The target was an OmpA family protein from Betaproteobacteria.

Target sequence: MTPGDEIRGVASASPSPSNDLADKVKGLNLEVVIAVGHTDSVGSDAYNEKLSVKRSEAVKAYLADKGIDASKIYTEGKGEKQPVADNKSADGRAQNRRVEIEVVGTRAK

Starting minibinder sequence: NKKKKKKKRQIFLEQAKRSIEMAAKTAKKYRLSPSEIKFLFDITLIQIRVDFNALLEELGDDDEEDYEEFRRELPSILLFGQKIMNSL

Predicted structure:
Amino acid sequence: MTPGDEIRGVASASPSPSNDLADKVKGLNLEVVIAVGHTDSVGSDAYNEKLSVKRSEAVKAYLADKGIDASKIYTEGKGEKQPVADNKSADGRAQNRRVEIEVVGTRAK
Amino acid sequence: NKKKKKKKRQIFLEQAKRSIEMAAKTAKKYRLSPSEIKFLFDITLIQIRVDFNALLEELGDDDEEDYEEFRRELPSILLFGQKIMNSL
């Protein structure tokens, strides 16, 4: 079995179109979708961990509404621990406030 | 206290607007298609709703006027996001 395409989305900085994702997985033997929530560094670690989970769960609900099998969608929250931009600037914090979406599967033939 | 809660609400509103503006910058920088723009903004607005509800729960409703005033801010933010998206 060959691993499928991996798709990552950053809600505030890097797009992963839902229409494209839903269309791309239509004929795919989909194995897993992982929605990983992230925050900026403002607030406590505990607060941000909970918030990041809530974000990923809301994104899971959105993806399920778009037709992705909910039983294959998993959620994680990483709080503020995996920044992709500088938390010292407002623009960097906006980029860190995101949900990354990973898709693993194989194309059906 | 009440002054500290009001400041947290204002910071949230400013952060939400900045997230929407960042989404617009991303759409322009990468020349996203209409469907990619819609997805990006859908995710951005979902994040804002989640953050809003989390803050609402944190600050509570001990002053019902302030609580309801803040609750009314969400439609304004969502409308701002929709306007920005439609301008792209």

None of these binders was made or tested; all structures and binding effects are predictions.

## Mutant 1: L32I/D51E

In the starting design, the first baseline, binder loop residue Leu32 had no lasting target contact, while Asp51 on helix 2 touched target Leu51 and formed a salt bridge with Arg55. With L32I/D51E, the binder was predicted to bind less avidly.

Ile32 stayed out of contact and Glu51 kept both partners, so the contacts did not explain the loss. Neither edit was kept.

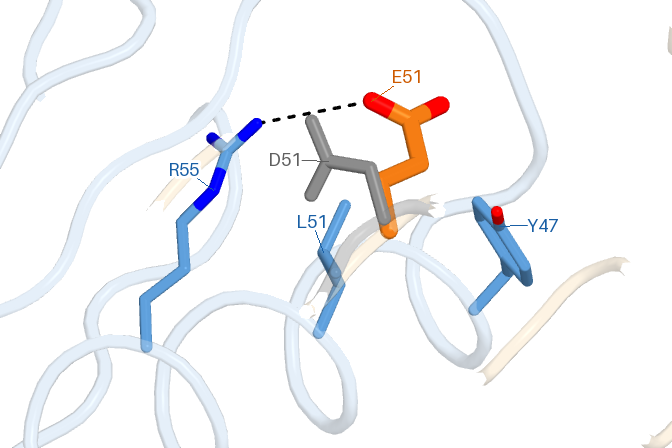
D51E near target Tyr47, Leu51 and Arg55, with the old side chain gray, the new one orange and target residues blue. Only one of the repeated predictions is pictured each time, with dashes for its possible hydrogen bonds; some don't hold up in repeat predictions, and the text doesn't count them.

## Mutant 2: I43L/L55E

On binder helix 2, Ile43 rested against target Val59 and Tyr62, and Leu55 grazed target Tyr47. I43L/L55E behaved as a compromised binder in the predictions and was set aside.

Leu43 kept both contacts and added target Ala11, while Glu55 remained marginal. Isoleucine's shape may have suited this hydrophobic patch better, but the new charge could also have been responsible.

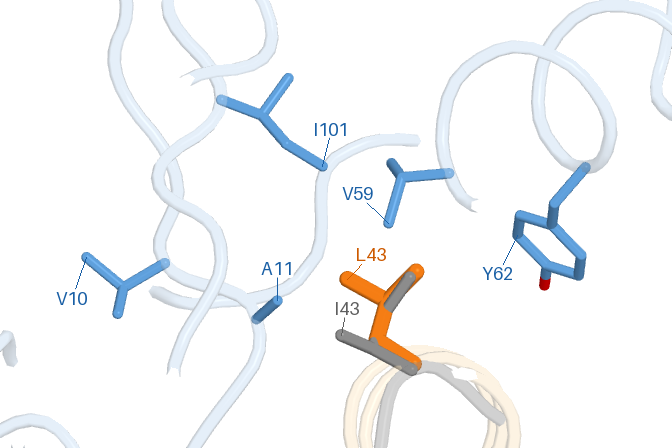
I43L beside target Ala11, Val59 and Tyr62.

## Mutant 3: M22W/F39W

Binder Met22, on helix 1, lay against target Asp91 and Ala94, and Phe39, on helix 2, against target Tyr62. M22W/F39W seemed to hurt modelled binding badly, and the baseline stood.

Trp22 added target Gln95, and Trp39 added target Ala13, Leu21, Leu63 and Ile101, but the binder shifted position. The bulky rings probably could not fit the original arrangement.

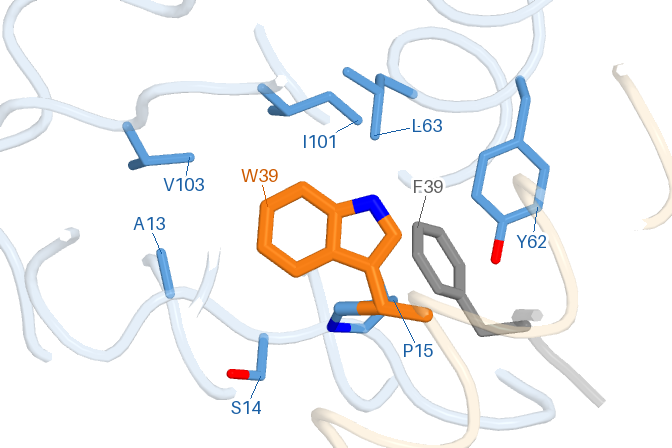
F39W among target Ala13, Tyr62, Leu63 and Ile101.

## Mutant 4: R18E/E58D

Binder Arg18, on helix 1, touched target Ala90 and Ala94 and paired with Asp91. Glu58, on helix 2, only brushed target Tyr47. Edited by R18E/E58D, the binder was predicted to bind more strongly, and it became the baseline.

Glu18 traded the old contacts for a salt bridge with target Arg97, and the shorter Asp58 settled against Tyr47. A negative charge may have suited the area around Arg97 better, though either edit could have supplied the gain.

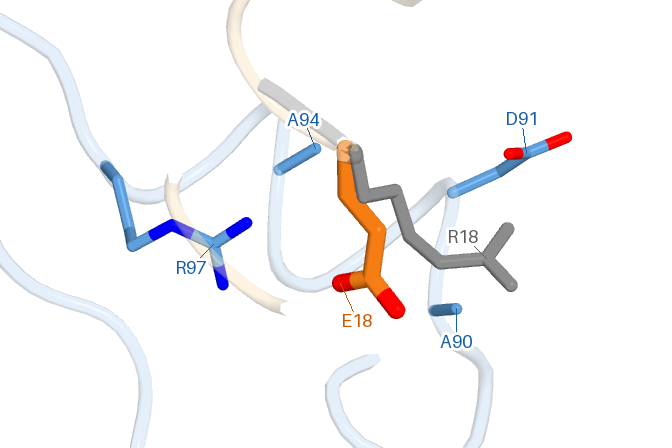
R18E with target Ala90, Asp91, Ala94 and Arg97.

## Mutant 5: I46T/P75E

Binder Ile46, on helix 2, covered target Ala58 and Tyr62; Pro75, on helix 3, had no stable contact. Given I46T/P75E, computed binding dropped sharply, and both edits were discarded.

The smaller, polar Thr46 kept Ala58 but lost Tyr62, and Glu75 found no partner. Lost hydrophobic packing was a likely cause, although an effect on helix 3 could not be excluded.

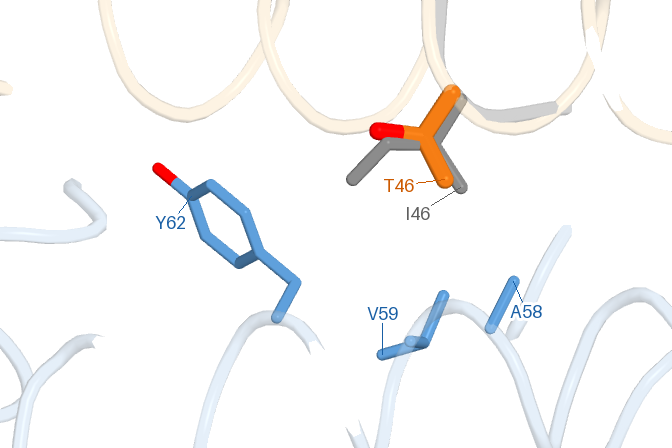
I46T facing target Ala58, Val59 and Tyr62.

## Mutant 6: I43M/D51E

Binder Ile43 contacted target Val59 and Tyr62, while Asp51 engaged target Leu51 and Arg55. I43M/D51E was expected to lower affinity greatly and was not kept.

Met43 also reached target Ala13, and Glu51 added a hydrogen bond to target Tyr47. However, binder Gln47 lost its packing against target Val99, as did binder Asp58 against Tyr47. The longer side chains may have disturbed their neighbours.

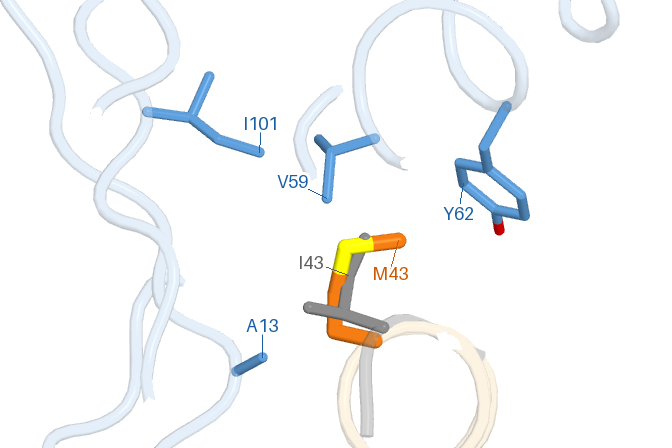
I43M near target Ala13, Val59 and Tyr62.

## Mutant 7: S19V/V50A

Binder Ser19, on helix 1, hydrogen-bonded to target Arg97, and Val50, on helix 2, leaned on target Lys54 and Arg55. With S19V/V50A, the modelled binder bound far less avidly, so the baseline stayed.

Val19 touched Arg97 but had no hydroxyl to offer, and binder Gln15 lost its backbone hydrogen bond to that arginine. Ala50 retained only Arg55, although binder Ala54 picked up Lys54. Both the missing bonds and the thinner packing could have mattered.

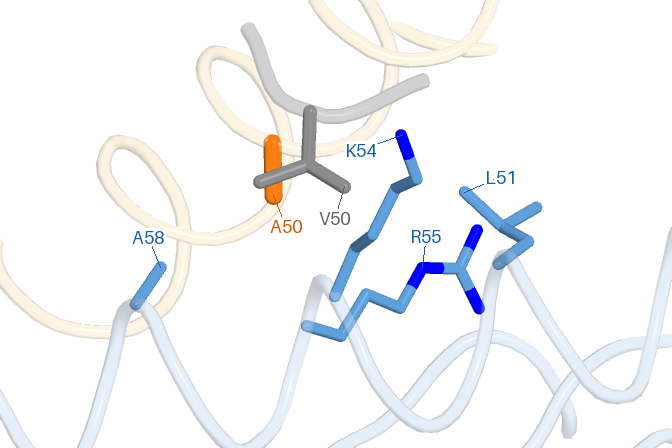
V50A beside target Lys54 and Arg55.

## Mutant 8: I46Y/Q47Y

Binder Ile46 sat against target Ala58 and Tyr62. Its neighbour Gln47 touched target Arg55, Arg98 and Val99 and hydrogen-bonded to the Val99 backbone. I46Y/Q47Y came out of the predictions as a severely compromised binder and was dropped.

The mutant could not be placed reliably on the target. Two tyrosines were plausibly too large for this closely packed stretch.

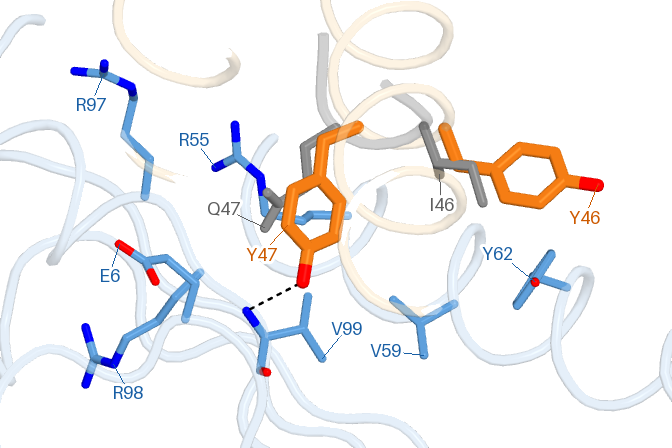
I46Y/Q47Y with target Arg55, Tyr62, Arg98 and Val99.

## Mutant 9: L32E/E57K

In this baseline, binder Leu32 grazed target Ser18, and Glu57, on helix 2, formed a salt bridge with target Lys54. L32E/E57K appeared to hurt predicted binding and was not retained.

Glu32 gained contact with target Pro17, but Lys57 had no steady partner. Replacing an attraction to Lys54 with a like charge may have outweighed the new loop contact.

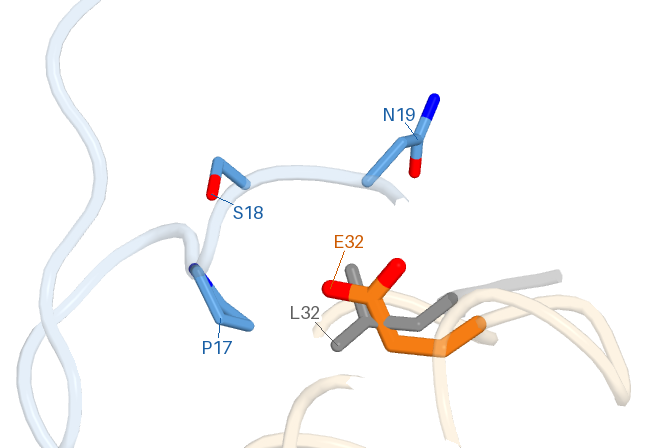
L32E near target Pro17, Ser18 and Asn19.

## Mutant 10: E18P/L32Q

Binder Glu18 paired with target Arg97, while Leu32 lay just within reach of target Ser18. Once edited by E18P/L32Q, the binder was expected to bind less strongly, and the baseline held.

Pro18 lost the salt bridge, and Gln32 only skimmed target Asn19. Binder Ile11 gained target Val42, but binder Gln15 lost its bond to Arg97 and Asp58 its contact with target Tyr47. Proline, which lacks a backbone amide hydrogen, may also have distorted helix 1.

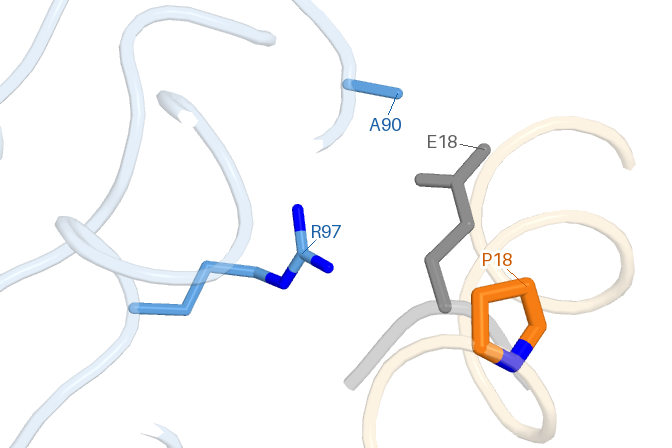
E18P beside target Ala90 and Arg97.

## Mutant 11: S19A/D42L

Binder Ser19 hydrogen-bonded to target Arg97, and Asp42, on helix 2, both touched and hydrogen-bonded to target Tyr62. Predicted binding fell steeply with S19A/D42L, which was discarded.

No dependable bound structure emerged. Neither new side chain could form hydrogen bonds, so the binder had probably lost polar anchors on both helices.

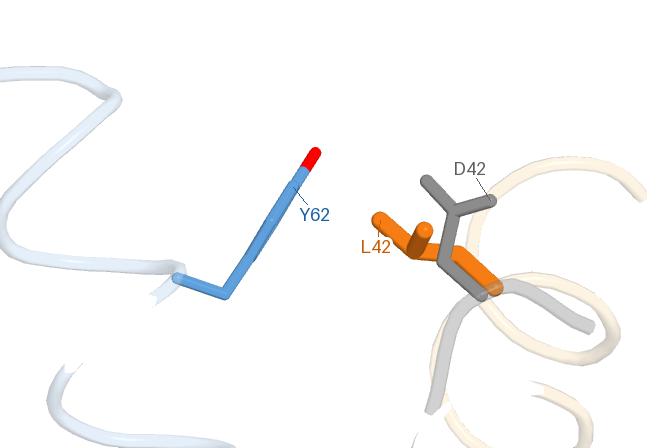
D42L next to target Tyr62.

## Mutant 12: D42Y/E57D

Binder Asp42 bonded to target Tyr62, and Glu57 paired with target Lys54. D42Y/E57D was expected to reduce affinity substantially and went no further.

Tyr42 still lay against Tyr62, but without the hydrogen bond, and Asp57 scarcely reached Lys54. This suggested that ring packing could not replace the bond, that position 57 needed length as well as charge, or both.

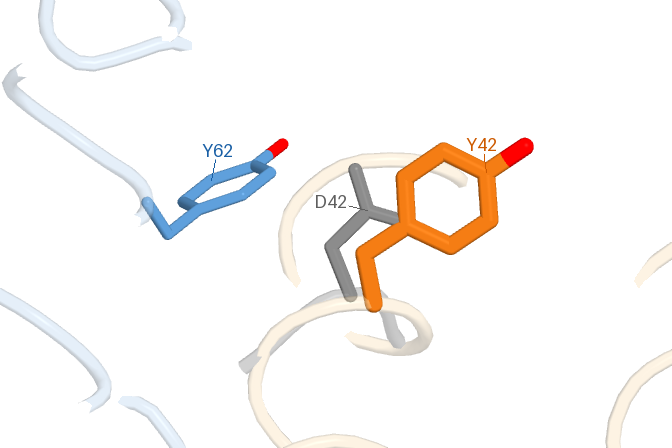
D42Y alongside target Tyr62.

## Mutant 13: E18Q/M22Q

Binder Glu18 formed its salt bridge with target Arg97, and Met22 spread across target Asp91, Ala94 and Gln95. With E18Q/M22Q, the binder was computed to bind much less avidly, leaving the baseline unchanged.

Neutral Gln18 only brushed target Ala90, Ala94 and Arg97, while Gln22 lost Asp91. Removing the charge and making a hydrophobic side chain polar could each have loosened helix 1's hold.

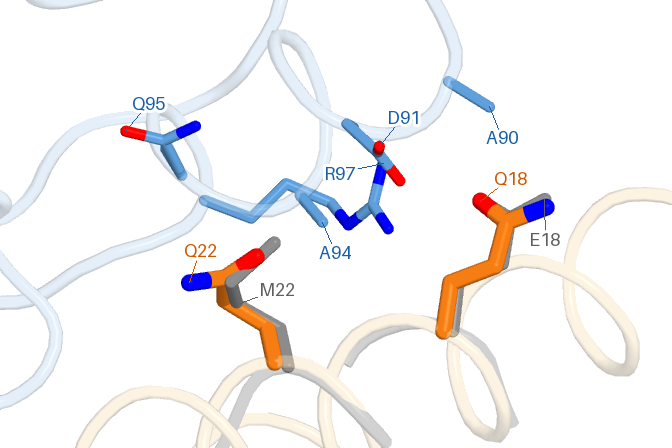
E18Q/M22Q with target Asp91, Ala94, Gln95 and Arg97.

## Mutant 14: D42I/V50Y

Binder Asp42 hydrogen-bonded to target Tyr62, and Val50 nestled against target Lys54 and Arg55. D42I/V50Y was modelled as a much poorer binder and was set aside.

Its position on the target was too uncertain to assign contacts. Isoleucine could not supply the hydrogen bond, and tyrosine may have overfilled valine's space.

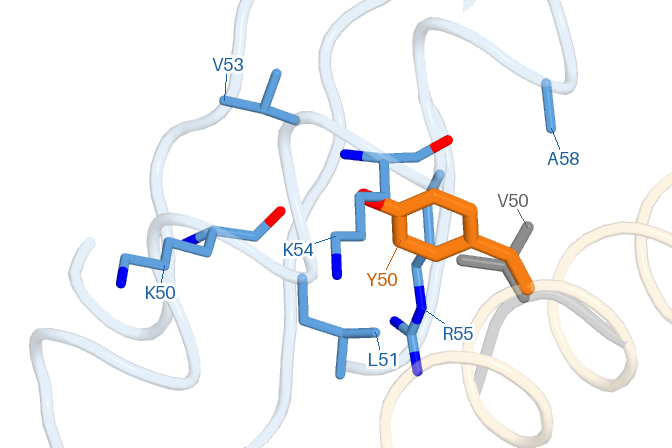
V50Y, laid onto the baseline's pose, near target Leu51, Lys54, Arg55 and Ala58.

## Mutant 15: Q15K/L40H

Binder Gln15, on helix 1, touched target Arg97 and made a backbone hydrogen bond to it. Leu40, on helix 2, hardly met target Ser12 and Ala13. Q15K/L40H seemed to help predicted binding, and this mutant became the baseline.

Lys15 kept the Arg97 interactions, formed a salt bridge with target Asp40 and touched Val42. His40 hydrogen-bonded to the Ser12 backbone and rested on Ala13. Binder Phe39 lost contact with target Asn19, but the new interactions apparently more than compensated. Neither edit could be credited alone.

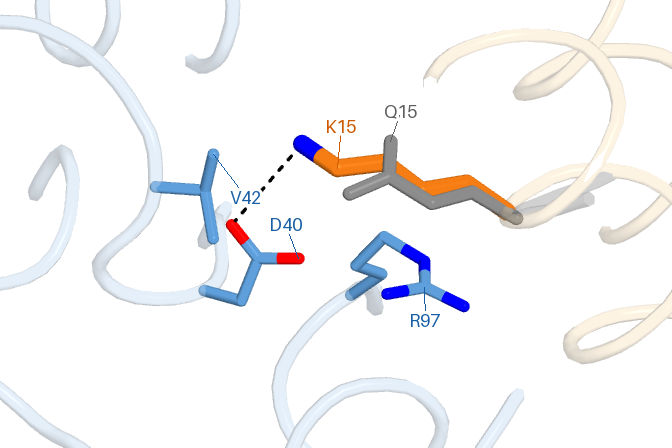
Q15K with target Asp40, Val42 and Arg97.

## Mutant 16: Y30E/I46T

Binder Tyr30, on helix 1, lay against target Pro17, and Ile46 against target Ala58 and Tyr62. Edited by Y30E/I46T, the binder was predicted to bind less strongly, so neither edit was kept.

Glu30 had no lasting contact, Thr46 again lost Tyr62, and binder His40 let go of target Ser12 and Ala13. Both edits removed nonpolar packing, which probably contributed to the decline.

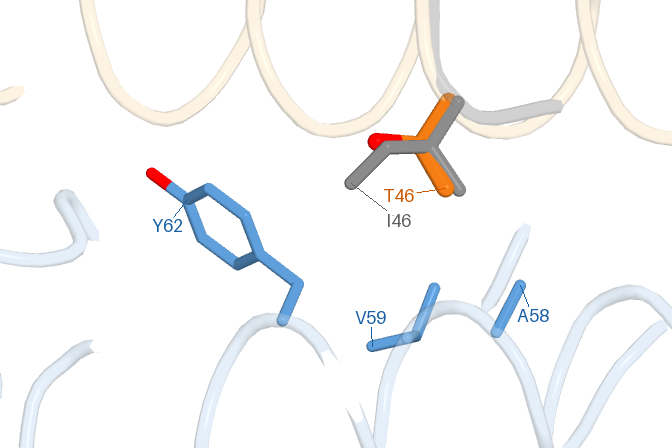
I46T near target Ala58, Val59 and Tyr62.

## What the predictions favored

The best design was mutant 15, which carried Q15K/R18E/L40H/E58D. It was predicted to bind far better than the starting design, with a confidently modelled interface.

Final sequence: NKKKKKKKRQIFLEKAKESIEMAAKTAKKYRLSPSEIKFHFDITLIQIRVDFNALLEDLGDDDEEDYEEFRRELPSILLFGQKIMNSL

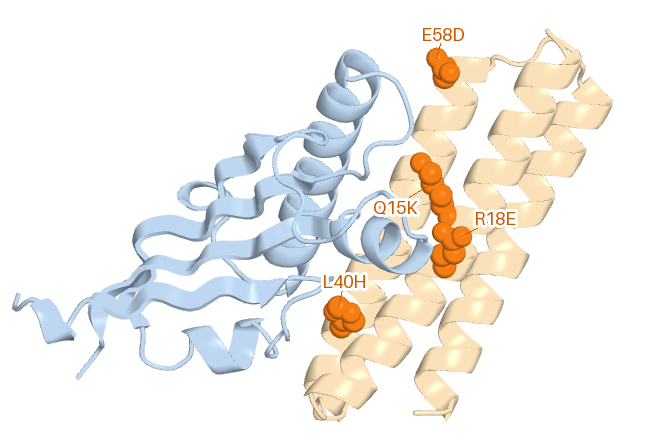
The final complex, with the target pale blue, the binder pale orange and side chains that differ from the start as orange spheres.

The predictions favored a closely fitted hydrophobic centre on binder helix 2: Phe39, Ile43 and Ile46 around target Tyr62, and Val50 against target Lys54 and Arg55. Around it they favored hydrogen bonds from binder Asp42 to Tyr62 and from His40 and Gln47 to the target backbone. Acidic side chains completed the helix, with binder Asp51, Glu57 and Asp58 meeting target Arg55, Lys54 and Tyr47, respectively.

On helix 1, the favored design placed Glu18 and Ser19 at target Arg97, Lys15 and Lys25 at target Asp40 and Asp91, Met22 over target Ala94, and Tyr30 against target Pro17.

Because the edits came in pairs, rules for single positions remain inferences. Still, the predictions argued against crowding the centre with larger rings, shrinking its hydrophobic side chains, or removing hydrogen bonds and salt bridges. They favored preserving that centre and adding complementary polar contacts at its edges.